# Design review: a nanobody against an Acidobacteriota DUF2442 protein

The starting design was a 118-residue nanobody that met its target, a DUF2442 domain-containing protein from Acidobacteriota, with all three CDR loops. Every structure and outcome here was computed by a model and remains untested by experiment.

Target: MIKIIEARALSPYRLYVKFSDGEEGEIDLSALAGQGVFAAWNDPEFFKRVHISSTGRSLEWGNLIDLCADSLYMSLTGQSPQELFPKLAHEGMRA

Starting nanobody: QVQLVQSGGGLVQAGGSLRLSCAASVRFGILVLMGWYRQAPGKQRELVADITYRGITNYADSGKGRFTISRDNAKNTVYLQMNRLKPEDTAVYYCHAALVSVGAGEAWGQGTQVTVSS

Backbone model:
Amino acid sequence: MIKIIEARALSPYRLYVKFSDGEEGEIDLSALAGQGVFAAWNDPEFFKRVHISSTGRSLEWGNLIDLCADSLYMSLTGQSPQELFPKLAHEGMRA
Amino acid sequence: QVQLVQSGGGLVQAGGSLRLSCAASVRFGILVLMGWYRQAPGKQRELVADITYRGITNYADSGKGRFTISRDNAKNTVYLQMNRLKPEDTAVYYCHAALVSVGAGEAWGQGTQVTVSS
Repeated sequence: MIKIIEARALSPYRLYVKFSDGEEGEIDLSALAGQGVFAAWNDPEFFKRVHISSTGRSLEWGNLIDLCADSLYMSLTGQSPQELFPKLAHEGMRA
Repeated sequence: QVQLVQSGGGLVQAGGSLRLSCAASVRFGILVLMGWYRQAPGKQRELVADITYRGITNYADSGKGRFTISRDNAKNTVYLQMNRLKPEDTAVYYCHAALVSVGAGEAWGQGTQVTVSS
């Protein structure tokens, strides 16, 4: 089960993240911005206060917003839900 | 890729109740937000309610106090319970899901008609 081991805001609405398997990079959250509860990110100081949950399984902004590690990992790597649940099985099929 | 299958809806008298359901082809966690929008003829699509991965809910003023969003994680399903319906709630209701992913980042259900007669 992958975990988030590093995370920080780069700018609204971009993050740097690093995962327990060594995958790391930048994730653009702008497609979510302004949608429903994510409208809270309109305050850039609130967006900056991202933190990793105690289990490493999500990123959290206060008690308002959370993003699951699996969704972030899919965004970073381009992997489908199928690839996550035997993660390496699809590597030969991605070319 | 993400499919949202809606059920529920129909015709109801003012003051009545309906429950909408939306089943997703992937689990919560992959979906970071699910919710409901509605669109009356000639109007823009508007948010009704949404719910986060952790279960935090957000409601538009038009249905606040009358509508309840909930979910069943085992079934990958979100529900909208609509009570004390008014004729102005008449619209096509769309299930919506958001992802943090490459590409569109969202999926929509096909819509279900809710008609509230006076």

Numbering is sequential along each chain, not by an antibody scheme. CDR1 and CDR3 lay against the target's helices, around L32, F38, S71 and M74. CDR2 followed the strand carrying the target's D66, with binder R54 forming a salt bridge to target E60. Each variant made two swaps in the incumbent, the best binder so far, and was compared with it.

## The helical face and the adjoining strand

The first variant combined D50G and V100Y. Binder D50 had grazed target G36 and V37, while V100 had rested against target L29, L67, S71 and S75 and shared a backbone hydrogen bond with S71. It ranked worse, and the model could not place it reliably. Tyrosine may have been too bulky for that site, though the glycine could also have loosened CDR2.

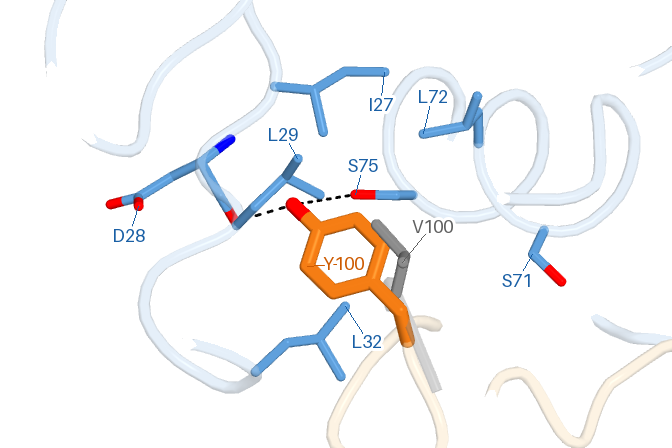
V100Y near target L29, L32, S71 and S75, with the old side chain gray, the new one orange and target residues blue. Dashes in these pictures mark polar contacts in a single prediction; some don't hold up in repeat predictions, and the text doesn't count them.

Next came I30A and R54N. Binder I30 had touched target M74 and made a backbone hydrogen bond to S71; R54 had engaged target E60 and D66. This pair also ranked worse, with no dependable pose. Asparagine cannot form a salt bridge, and alanine offers less surface, so either might have mattered.

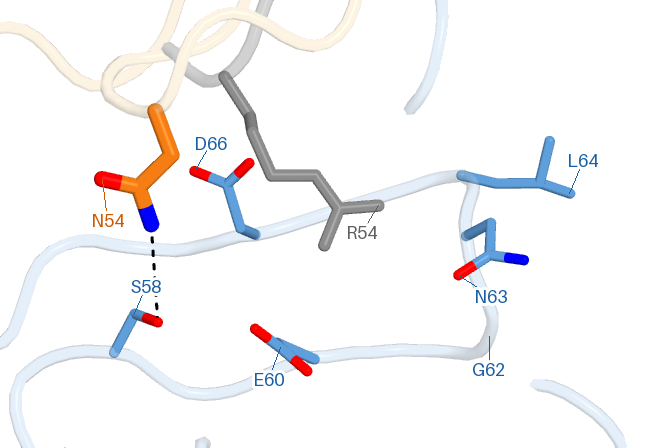
R54N beside target E60, L64 and D66.

V32F and V100P changed two neighbors on the helical face: binder V32, against target L32, F38 and L67, and V100, against target L29, L67, S71 and S75. The variant ranked far better and became the incumbent. F32 reached target L29, L32, L67 and S71, while P100 settled against S71, M74 and S75. Binder I56 gained contact with target I65, and I30 lost its hydrogen bond. The aromatic ring plausibly filled the leucine-lined hollow while proline made room and stiffened CDR3, but their shares could not be separated.

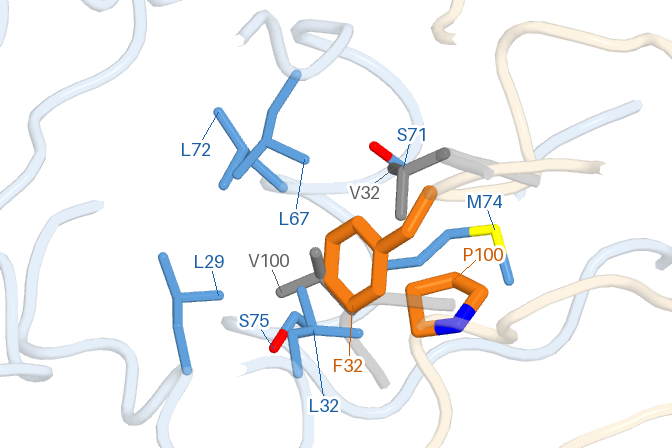
V32F and V100P among target L29, L32, L67, S71, M74 and S75.

P100V restored valine at the binder position facing target S71, M74 and S75, alongside G105T at a CDR3 position with no steady contact. The result ranked far worse and had no trustworthy placement. Either swap could have altered the loop's shape.

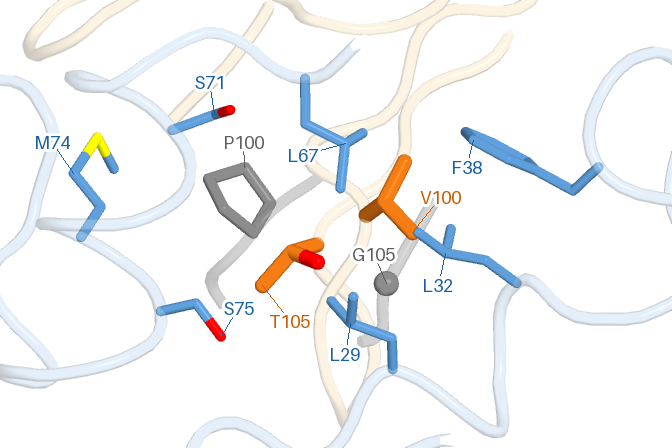
P100V and G105T laid onto the incumbent's pose, near target L32, S71, M74 and S75.

P100V was then paired with G29S, at a binder glycine whose backbone hydrogen-bonded to that of target S71. This too ranked far worse. S29 kept the bond, touched target C68 and hydrogen-bonded to D70, but V100 met only target L32, and binder T52 drew away from target D66. Losing the proline's seat on the helix was the likelier cause.

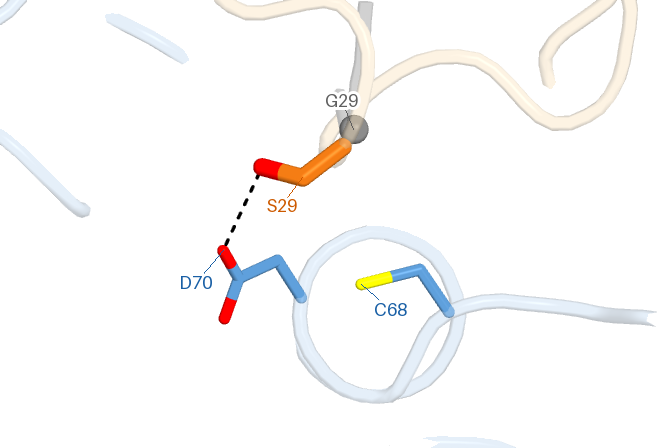
G29S beside target C68 and D70.

L31N and G55S altered binder residues that only brushed target S71 and D66, respectively. The variant ranked far worse, and its position on the target was uncertain. Such slight contacts do not explain the drop; both residues may have supported their loops.

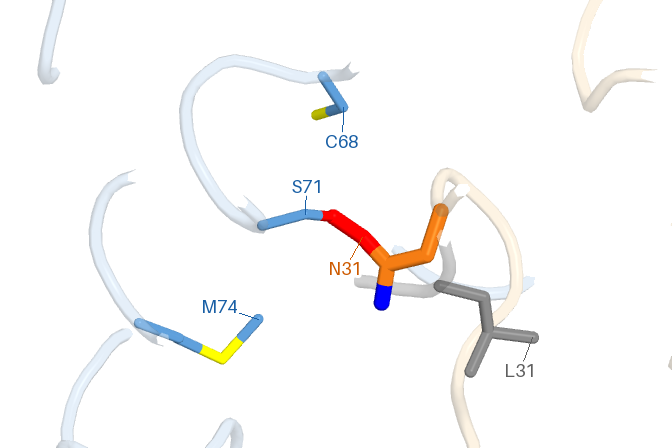
L31N near target C68, S71 and M74.

## The rim of the helical face

I30S shortened a binder side chain lying against target M74 and P81, while A98L lengthened one that scarcely reached target L32. Together they ranked better and were carried forward. S30 kept both partners, and L98 met target L32, Q35 and F38. The added hydrophobic contact was a plausible source of the gain, though neither swap was tried alone.

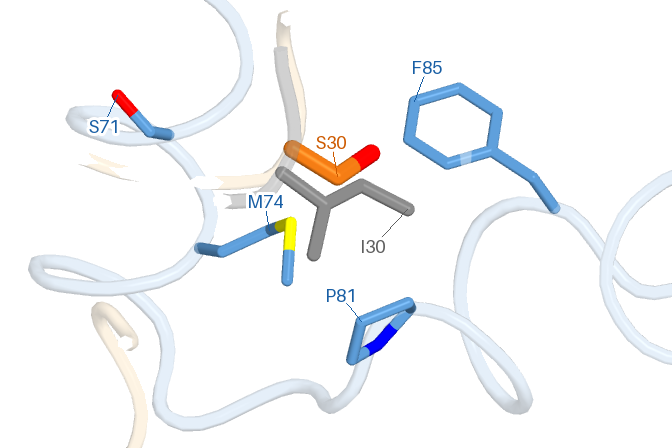
I30S near target S71, M74, P81 and F85.

G29T returned to the binder glycine bonded to target S71, with H96Q at a residue by then only skimming target Q35. The ranking hardly moved, so the incumbent stayed. T29 added contact with target C68 and a hydrogen bond to D70, while Q96 remained marginal. An exposed hydrogen bond may do little more than replace one to water.

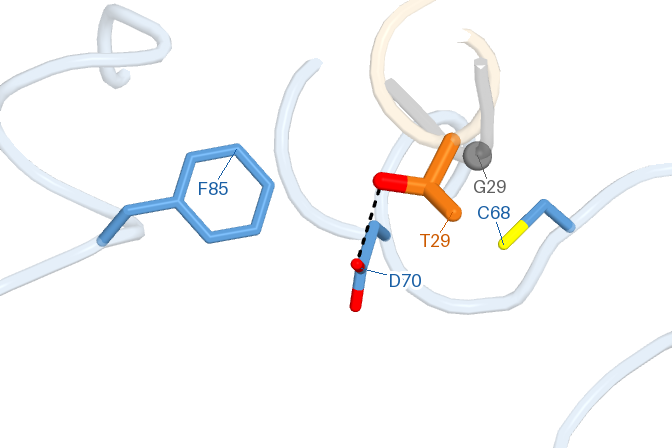
G29T beside target C68, D70 and F85.

F32S and P100T put small polar residues where binder F32 had met target L29, L32, L67, S71 and L72, and P100 had met S71, M74 and S75. This ranked far worse, without a settled pose. The swaps probably stripped away much of the nonpolar contact.

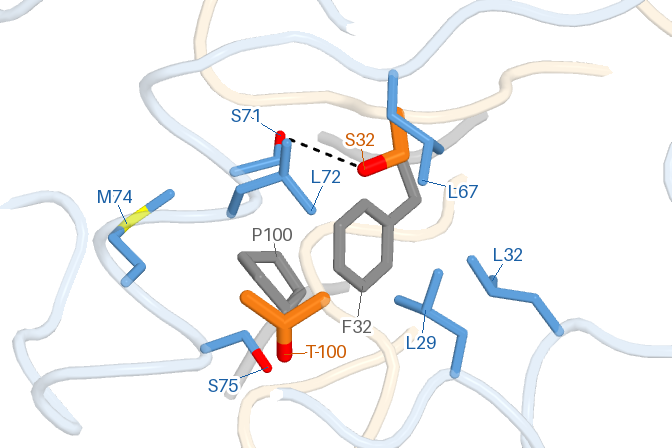
F32S and P100T among target L29, L32, L67, S71, L72 and M74.

## The strand and its neighbors

G29N, at the backbone link to target S71, came with Y53F, at a binder tyrosine that leaned on target C68 and had a backbone hydrogen bond to D66. The variant ranked about level and was not kept. F53 preserved both interactions, suggesting that the hydroxyl was dispensable. N29 reached target C68 and D70, and both it and binder L31 added backbone hydrogen bonds to S71, with no net benefit.

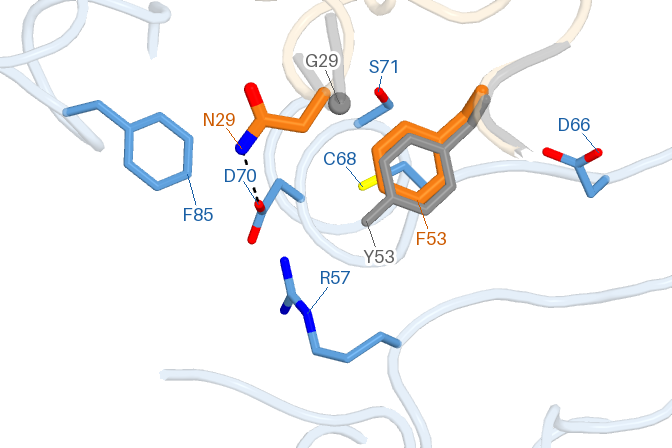
G29N and Y53F near target D66, C68, D70 and S71.

Y53R and P100Y replaced the binder rings resting on target C68 and on the S71–S75 stretch. The pair ranked far worse, and no convincing complex emerged. Tyrosine may again have crowded binder position 100, although the arginine could have contributed.

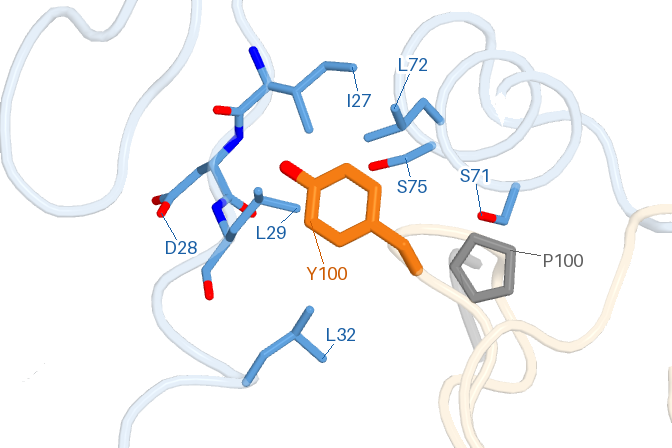
P100Y laid onto the incumbent's pose, near target L29, L32, S71 and S75.

I56R changed a binder residue lying along target N63, L64 and I65, and H96Q revisited the faint contact with target Q35. This variant ranked better and took over as incumbent. R56 formed salt bridges with target E60 and D66 and hydrogen-bonded to the N63 backbone, while Q96 now hydrogen-bonded to Q35. Binder T52 lost contact with target V37, and R54 lay less closely against E60. A second positive charge likely suited this acidic patch, though the glutamine may have helped too.

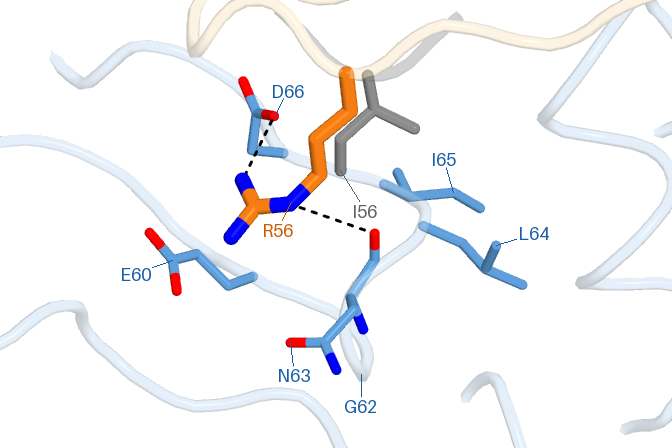
I56R beside target E60, N63, L64 and D66.

## The edges of the hydrophobic patch

G29S, at the link to target S71, reappeared with L98R, at the binder leucine touching target L32, Q35 and F38. It ranked much the same, leaving the incumbent in place. S29 again reached target C68 and D70; R98 kept L32 and hydrogen-bonded to the target's A31 backbone. Binder T52 and N58 gained contacts with target V37 and G36, but the R56–E60, Q96–Q35 and A104–A31 binder–target pairings were lost. Gains and losses apparently cancelled.

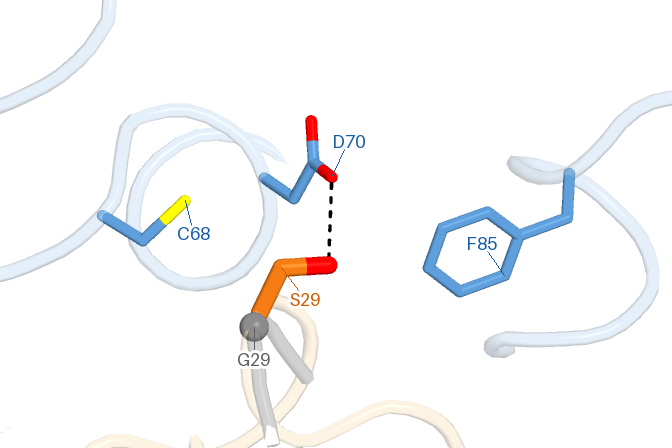
G29S near target C68, D70 and F85.

S30W and L33Y enlarged two CDR1 residues, the first against target M74 and P81, the second against target V37 and F38. The variant ranked far worse. Both kept their partners, with W30 extending to target F85 and L88 and Y33 to G36. The broader contacts do not account for the result, though the bulk may have strained the fit.

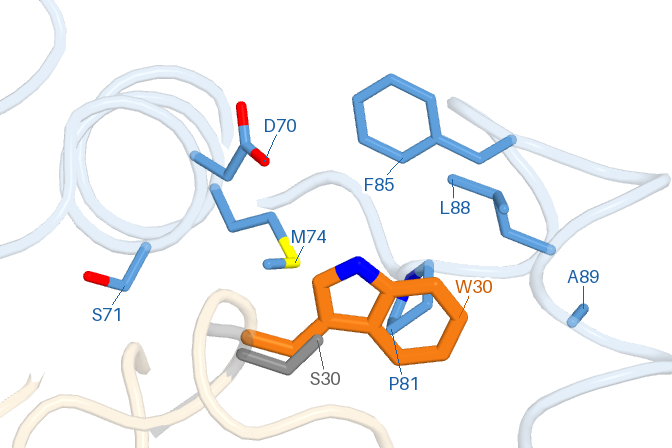
S30W near target M74, P81, F85 and L88.

F32Q replaced the binder ring among the target's leucines, and R54K changed an arginine engaging target E60 and D66. This combination ranked far worse and could not be positioned with confidence. Lysine kept the charge, so a polar amide in the hydrophobic hollow was the stronger suspect, although arginine's shape may also have mattered.

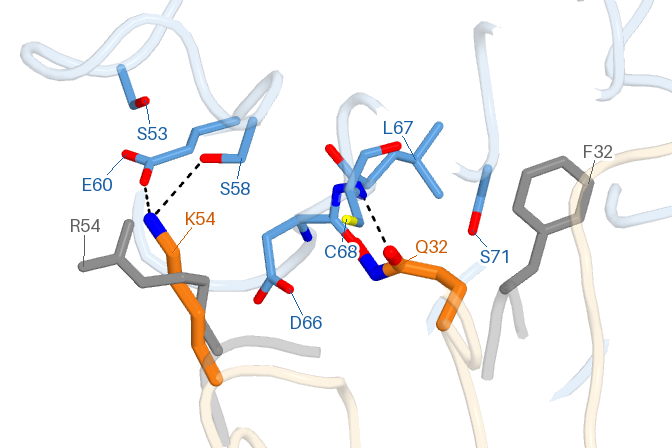
F32Q and R54K near target E60, D66, L67 and S71.

D50E extended a binder residue that now touched target G36 and hydrogen-bonded to the V37 backbone; Y53D replaced the ring on target C68. The variant ranked worse. Both retained their contacts, but D53 put a negative charge near target D66, a likely source of repulsion. Binder L33 and L98 also lost contact with target V37 and Q35, respectively.

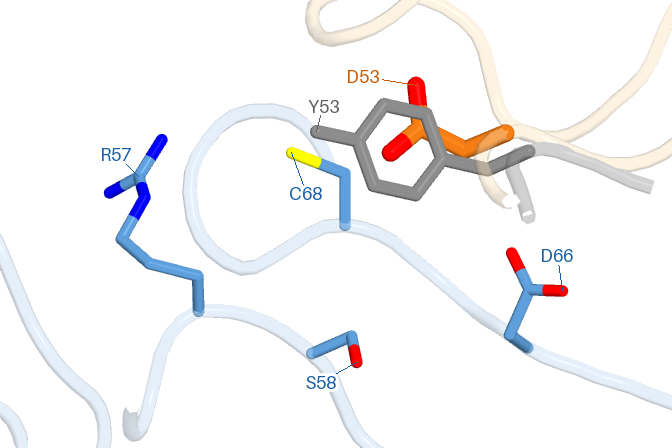
Y53D beside target R57, D66 and C68.

L33E and Y53R introduced charges where binder side chains had covered target V37 and F38, and C68. They ranked far worse, with no reliable pose. Burying glutamate against nonpolar residues was probably costly, and arginine at position 53 had again accompanied a large drop.

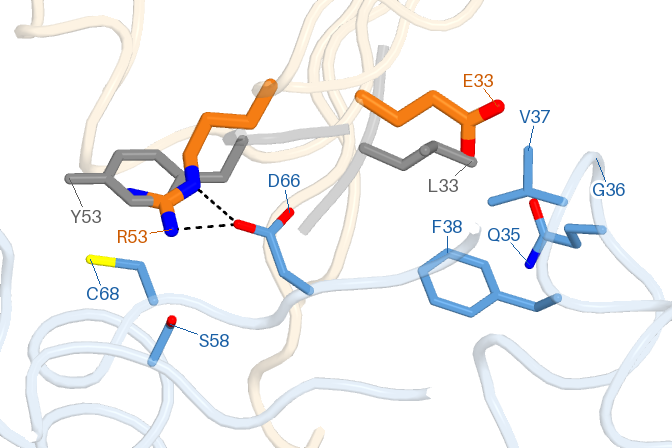
Y53R and L33E near target V37, F38, D66 and C68.

## What the target favors

The best design carried I30S, V32F, I56R, H96Q, A98L and V100P. It ranked far better than the start, with a confidently predicted interface.

Final nanobody: QVQLVQSGGGLVQAGGSLRLSCAASVRFGSLFLMGWYRQAPGKQRELVADITYRGRTNYADSGKGRFTISRDNAKNTVYLQMNRLKPEDTAVYYCQALLPSVGAGEAWGQGTQVTVSS

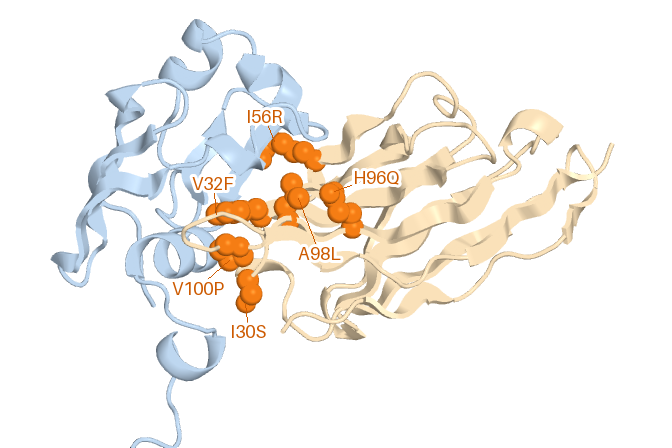
The final complex, with the target pale blue, the binder pale orange and the changed side chains as orange spheres.

The predictions favored a hydrophobic core: binder F32 among target L29, L32, L67 and L72, P100 against target S71, M74 and S75, and L33 over target V37 and F38. Along the strand, they favored arginines at binder 54 and 56 facing target E60 and D66, with tyrosine or phenylalanine at 53 over target C68. The rim was more forgiving, accepting small polar residues at binder 29, serine at 30, histidine or glutamine at 96, and leucine or arginine at 98.

Because swaps came in pairs, the warnings are inferences. The predictions argued against polar residues at binder 32, replacing P100, charge at 33 or 53, large aromatics at 30 and 33 together, and changing L31 and G55 together. Extra contacts alone were no guarantee of a better ranking.